# Side-chain replacements in a minibinder for albonoursin synthase

The target is albonoursin synthase from Bacteroidota.

Target sequence: MTKSLDEIIAERKSIRKYTDQPIDKQTIDKIIESARLAPSAVNFQPWKFYICRSEEAKQVVRDSYPREWFNTAQLYILACGNREQSWKRPCDGKDHLDIDIAIAVEHMVLKITELGLATCWVCNFNPQIVKDGLMLSENMESVVLLPIGYPDSIEANSNNKKRKSSEEITEWI

Starting binder sequence: GLIEEYVEVRDKERAALKNYGPGSPAFQYYSAKAFNLLIILVKMARDPKAYGVTDAELARIKALHKDDDKESEYDDV

In silico complex, binder last:
């Protein structure tokens, strides 16, 4: 059944255990297409996505975030940015790299959910381990690690996070 | 050694979380220190002979690593 955008946004949650079912290339291509179509500041597209499927790449990524649940994923996408390519706001110098990466990654997260897959937006990994092990260029910054897999059935039924009310996050002015 | 240091830092991390909360500088400091020690311990556990890790130490590292998964909620969105 085709899910609405509202349903996908409501369904998406951080999943921290996956089955060993592999993810085919056609599915990976759909995920990457969603990132490619993301907007960015002045359309600079300062991003690069590394699809980590080889055992060598997966081990580097797993070394950078040594939680056992993370190792259950069979696919990782590393979202990187080049700070030399990002737009900087002229009036105060604010660099939009991290914002642009977040937009593209959230496109992927929603697409992963639509495809019946699961992921978790991992922030707290060691980027130097990734940079060294994947031999990333000096200007390539690792921003987000996405473990991707089919959700374990128990984890798929877990409760959602508490959300602040609409009134709490909104002020009409 | 490193195992005892990790346990001590983890205890300080838990105390900082309880006393000051997850946004506090103290929690963030001990959380980062514990995480970096865990990276080292897990690397040693993959090749215990190369690092002189005894069977008892290996079992202890594996138990600590398994227990550490409970802390992952502070690592992601």
């Amino acid at each position: 059944m085709t899910k609405s955008l509202d349903e996908i946004i409501a369904e998406r949650k951080s999943i921290r255990k996956y089955t060993d079912q592999p993810i085919d290339k056609q599915t990976i291509d759909k995920i990457i297409e969603s990132a490619r179509l993301a907007p960015s500041a002045v359309n600079f597209q300062p991003w690069k996505f590394y699809i980590c499927r080889s055992e060598e790449a997966k081990q580097v990524v797993r070394d950078s975030y040594p939680r056992e649940w993370f190792n259950t994923a069979q696919l990782y996408i590393l979202a990187c940015g080049n700070r030399e390519q990002s737009w900087k706001r002229p009036c105060d110098g604010k660099d939009h790299l991290d914002i642009d990466i977040a937009i593209a990654v959230e496109h992927m997260v929603l697409k992963i959910t639509e495809l019946g897959l699961a992921t978790c937006w991992v922030c707290n990994f060691n980027p130097q381990i990734v940079k060294d092990g994947l031999m990333l260029s000096e200007n390539m910054e690792s921003v987000v690690l996405l473990p991707i897999g089919y959700p374990d059935s128990i984890e798929a039924n877990s409760n959602n996070k508490k959300r602040k009310s609409s009134e709490e996050i909104t002020e009409w002015i | 050694g490193l195992i005892e240091e990790y346990v001590e830092v983890r205890d300080k991390e838990r105390a900082a979380l309880k006393n000051y909360g997850p946004g506090s500088p103290a929690f963030q400091y001990y959380s980062a220190k514990a995480f970096n020690l865990l990276i080292i311990l897990v690397k040693m556990a993959r090749d215990p002979k190369a690092y002189g890790v005894t069977d008892a130490e290996l079992a202890r590292i594996k138990a600590l690593h398994k227990d550490d998964d409970k802390e992952s909620e502070y690592d992601d969105v």

Every structure and effect described here is a computed prediction, not a measurement.

## R to F at position 46

In the binder's second helix, R46 forms a salt bridge with target D63. What happens when it becomes F?

Predicted binding is reduced relative to the starting design. The mutant cannot be placed reliably on the target, so its contacts are unknown, but losing the charge pair is a plausible cause.

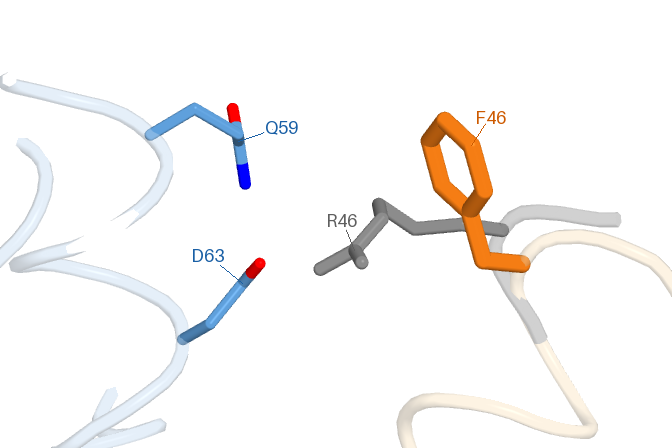
R to F at position 46, with the old side chain in gray, the new one in orange and target Q59 and D63 in blue. Only one of the repeated predictions is pictured each time, with dashes for its possible hydrogen bonds; the discussion ignores those that don't recur across predictions.

## V to I at position 77

The binder's last residue, V77, rests against target W121 and makes backbone hydrogen bonds to target S14 and W121. Does the slightly larger I make a difference?

Predicted binding is essentially unchanged, and V stays. I77 keeps these contacts and also reaches target C123. The position probably works largely through its backbone, which both residues share.

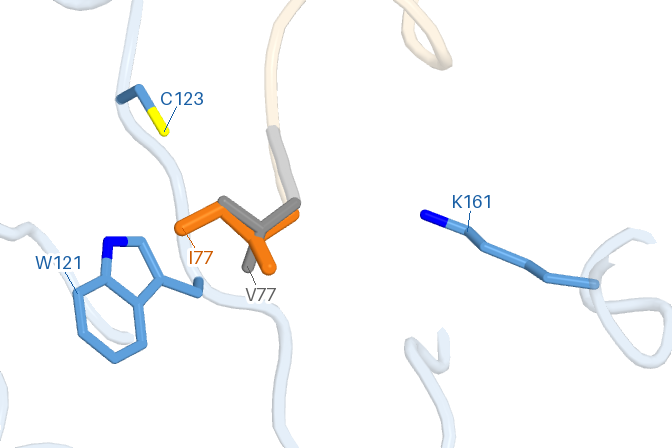
V to I at position 77, beside target W121, C123 and K161.

## D to A at position 68

D68, in the binder's third helix, lies against target R67, forming a salt bridge and a backbone hydrogen bond with it. How does A fare here?

Predicted affinity increases greatly, making this the best design so far. A68 retains only the backbone hydrogen bond. Elsewhere, binder R46 meets target Q59, binder K66 meets target E68, and binder S72 gains a hydrogen bond to target W69, while binder V42 and H65 stop leaning on target P66. A small, helix-favoring residue may let the helix settle in a way that outweighs the lost salt bridge.

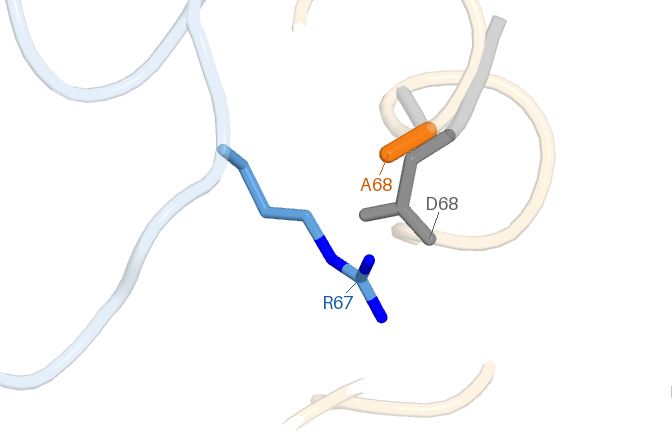
D to A at position 68, beside target R67.

## D to E at position 69

With A68 carried forward, binder D69 touches target R67, E68 and W69 and hydrogen bonds to the backbone of the latter two, despite the nearby negative charge of E68. What comes of lengthening it to E?

Predicted binding is sharply reduced. E69 keeps the hydrogen bonds but no longer nestles against target W69. Despite new contacts elsewhere, including a hydrogen bond from binder N36 to target N126, binder K66, A68 and S72 each lose an interaction with the target's 67–69 stretch. The extra carbon may force the helix to shift to reach the same backbone groups.

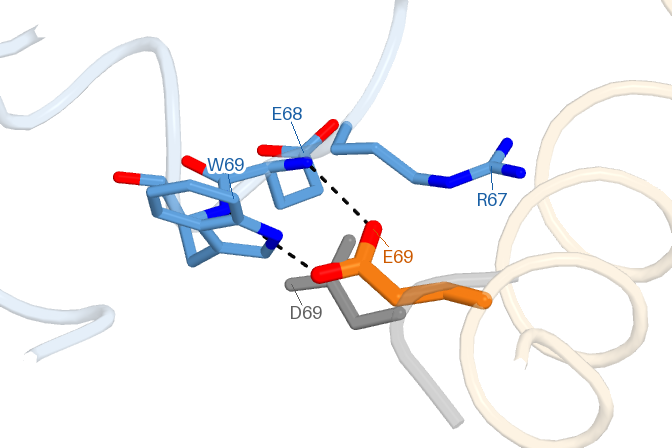
D to E at position 69, with target R67, E68 and W69.

## S to W at position 72

Binder S72, in the third helix, touches target W69 and hydrogen bonds to it. What if it becomes W?

A large decrease in predicted affinity follows. W72 contacts target R16 and W69, but the hydrogen bond is gone, as is one between the backbone of binder V77 and target K161. The bulky ring probably displaces its neighbors at a site suited to a small polar group.

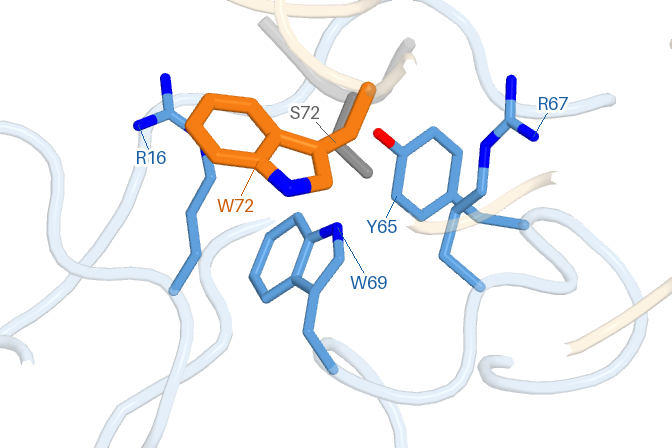
S to W at position 72, among target R16, Y65, R67 and W69.

## L to Y at position 38

L38, in the binder's second helix, sits against target P66. How does Y compare?

Predicted binding is much reduced. Y38 still touches P66, and binder V42 joins it there, but binder H65 and A68 lose hydrogen bonds to target P66 and R67, and binder K66 leaves target E68. Accommodating the larger ring seems to disturb the third helix.

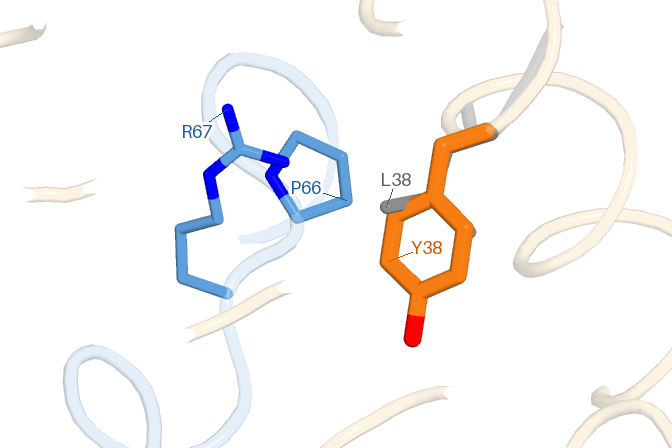
L to Y at position 38, near target P66 and R67.

## D to T at position 75

D75, in the binder's tail loop, forms a salt bridge with target R67, hydrogen bonds to target Y65 and N124, and pairs its backbone with that of target C123 and N124. What does T do in its place?

Predicted affinity decreases steeply. T75 makes none of these interactions and only grazes target R16. The carboxylate probably anchors the loop so that its backbone can pair with the target's.

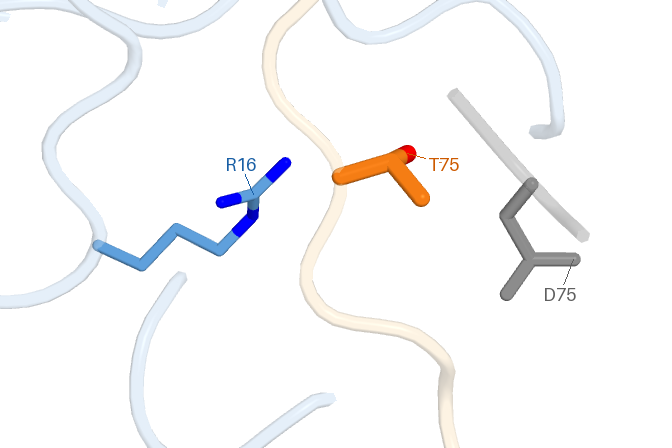
D to T at position 75 near target R16, with the old binder laid onto the new pose.

## R to H at position 46

In the best design so far, binder R46 touches target Q59 as well as pairing with target D63. What is the effect of H?

Predicted binding is reduced. H46 scarcely reaches either residue. It is shorter than R and mostly uncharged, so this result and the F mutant both suggest a preference for a long, positive side chain.

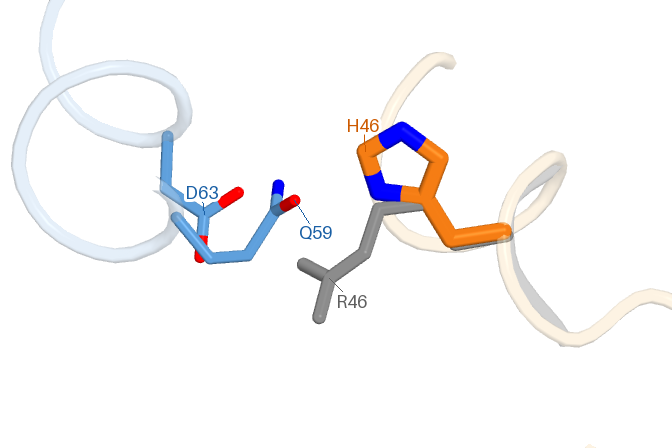
R to H at position 46, with target Q59 and D63.

## D to Y at position 75

Binder D75 links target Y65, R67, C123 and N124. How does the design respond to an aromatic Y there?

Predicted binding is greatly reduced, and no dependable bound arrangement emerges. The new contacts are therefore unknown, though Y, like T, lacks the compact negative group that appears to organize this site.

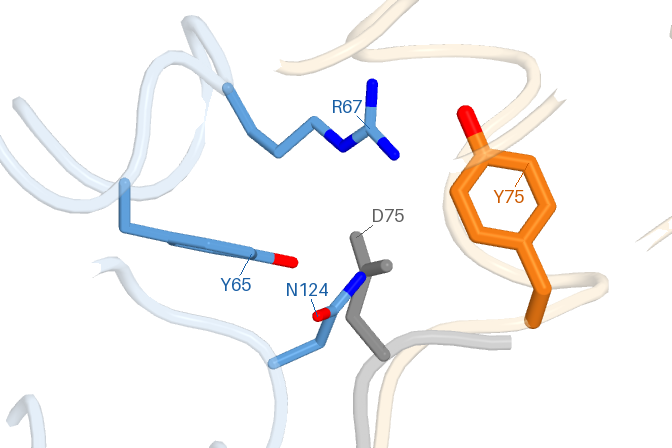
D to Y at position 75, with the mutant laid onto the earlier design's pose beside target Y65, R67 and N124.

## D to L at position 76

Next along the binder's tail, D76 forms a salt bridge with target R16 and touches target C120. What follows from a hydrophobic L?

Predicted affinity decreases by a wide margin. L76 lies against target W121 and makes backbone hydrogen bonds to target S14 and W121, the pattern previously seen for binder V77. Although a few contacts appear elsewhere, binder D75 loses its salt bridge to target R67 and its backbone pairing with target C123. The tail seems to slip out of register.

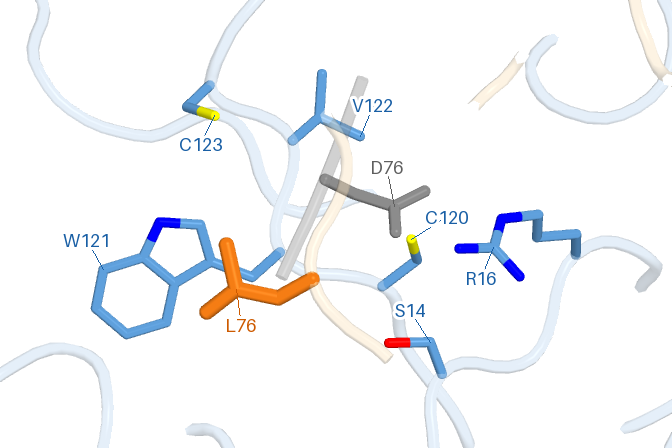
D to L at position 76, among target S14, R16 and C120 through C123.

## I to M at position 39

I39, in the binder's second helix, contacts target P66 and I129. Does M change the picture?

This replacement reduces predicted binding. M39 keeps P66 but trades I129 for the polar target N126. The branched I probably fits this hydrophobic patch better than a flexible chain does.

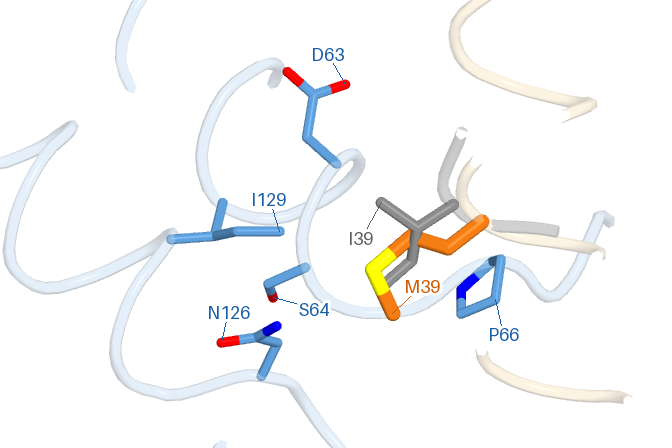
I to M at position 39, with target residues including P66, N126 and I129.

## D to T at position 76

Binder D76 still pairs with target R16 and touches target C120. What happens with T?

Predicted binding is improved, and this mutant becomes the best design so far. T76 hydrogen bonds to target R16 and fits against target C120, W121 and V122. Target R67 gains a contact with binder H65 and loses its hydrogen bond to binder A68. The salt bridge thus appears dispensable: unlike L, the small T may add packing while keeping a polar link to R16 that holds the tail in place.

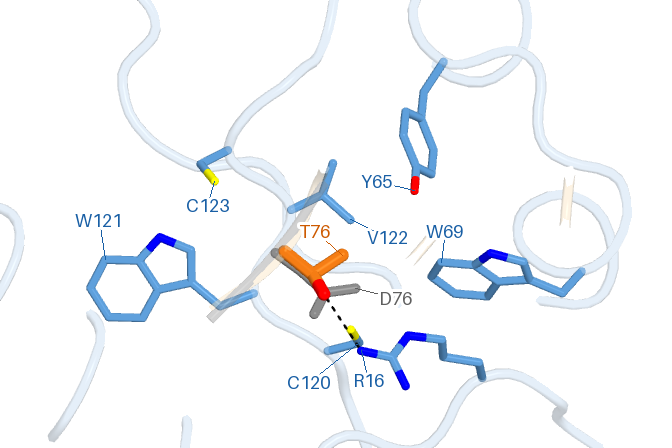
D to T at position 76, with target residues including R16, C120, W121 and V122.

## E to M at position 71

In the design carrying A68 and T76, E71 of the binder's third helix only brushes target R67. What does M bring?

Predicted affinity increases, so M71 joins the best design so far. It too makes only glancing contact with R67, and the one new interaction is between binder F35 and target N124. The local contacts do not explain the gain, which may be indirect.

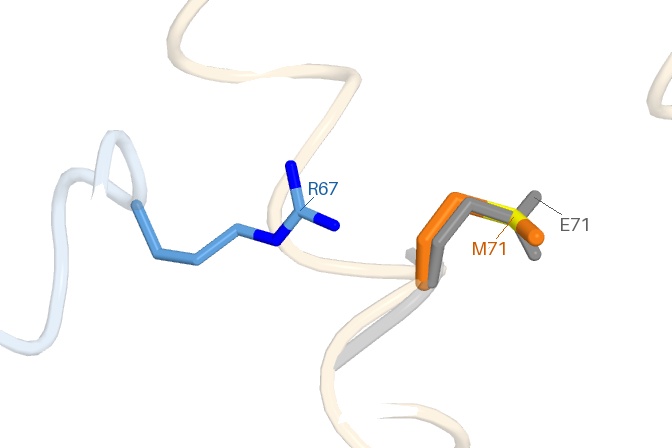
E to M at position 71, near target R67.

## M to Y at position 71

Binder M71 lies just within reach of target R67. How does Y do at the same spot?

Predicted binding is reduced, and M stays. Y71 is similarly peripheral, but binder F35 loses contact with target R67, binder H65 loses a hydrogen bond to the backbone of target E68, and binder R10 approaches the like charge of R67. The ring may unsettle the arrangement around that target residue.

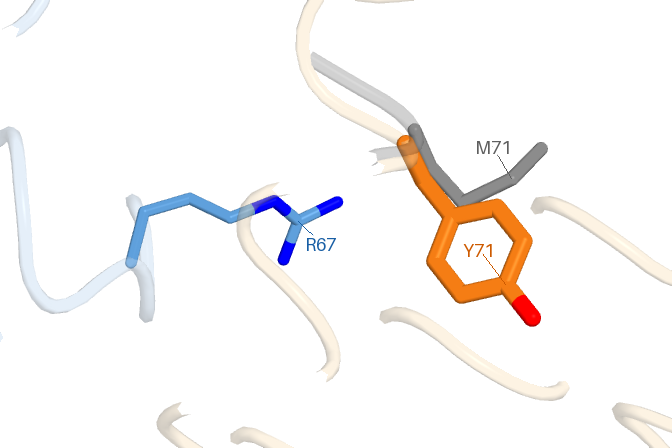
M to Y at position 71, near target R67.

## F to T at position 35

From the binder's second helix, F35 spans target Y65, P66, R67, N124 and F125. What results from putting T there?

There is a large decrease in predicted affinity. T35 only skims target P66, R67 and N124. Binder S72 gains hydrogen bonds to target Y65 and R67, but binder D75 loses one to target N124 and binder T76 comes away from target W121. The F ring probably bridges the two target loops and helps seat the tail.

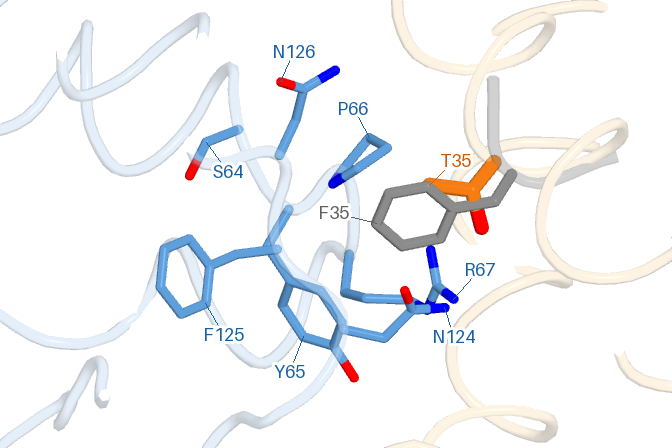
F to T at position 35, with target residues including Y65, P66, R67, N124 and F125.

## Y to F at position 74

Y74, at the end of the binder's third helix, has no consistent contact with the target. What happens when F removes its hydroxyl?

Predicted binding is strongly reduced. F74 has no consistent target contact either, so the contacts offer no explanation. The hydroxyl might help shape the binder where the tail begins, but that is conjecture.

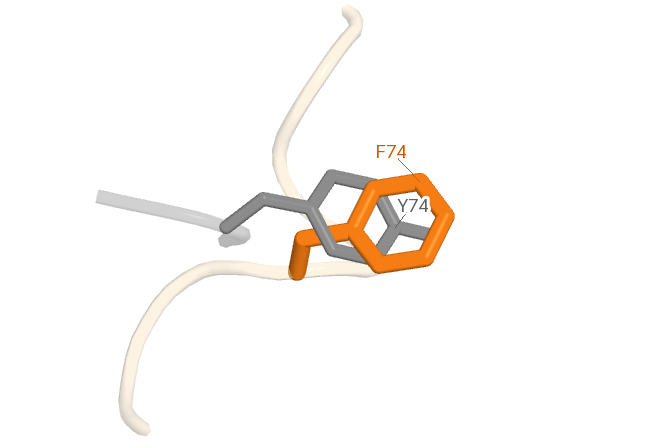
Y to F at position 74, with no target residue close enough to be drawn.

## What this target wants from a binder

The best design overall combines D to A at position 68, E to M at position 71 and D to T at position 76. Its predicted binding is greatly improved over the start, and its interface is modelled with confidence.

Final binder sequence: GLIEEYVEVRDKERAALKNYGPGSPAFQYYSAKAFNLLIILVKMARDPKAYGVTDAELARIKALHKDADKMSEYDTV

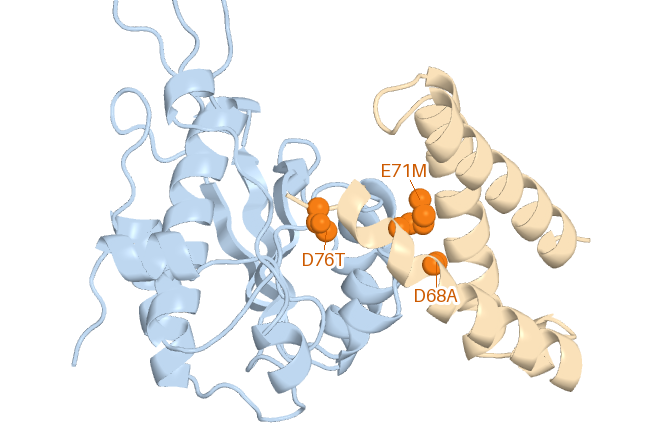
The whole final complex, with the target in pale blue, the binder in pale orange and the side chains that differ from the start as orange spheres.

On the binder's second helix, the predictions favor a hydrophobic face around target P66: a broad aromatic F35, an aliphatic L38 and a branched I39. Beside these, they favor the long, positive R46 opposite target D63.

On the third helix, where binder H65 and K66 contact target E68, they favor compact residues along the target's 67–69 stretch: A at 68, a short acidic D at 69 and a small hydrogen-bonding S at 72. M at 71 and Y at 74 are also preferred, though direct contacts do not show why.

In the tail, the predictions favor D75 for its network with target Y65, R67 and N124, a small polar T76 between target R16 and the 120–122 segment, and either V or I at 77, with its backbone paired to target W121.

They disfavor added bulk at binder positions 38 and 72, a longer acid at 69, T in place of the ring at 35, M at 39, Y at 71 and L at 76, as well as removing the charge at 46 or 75 or the hydroxyl at 74.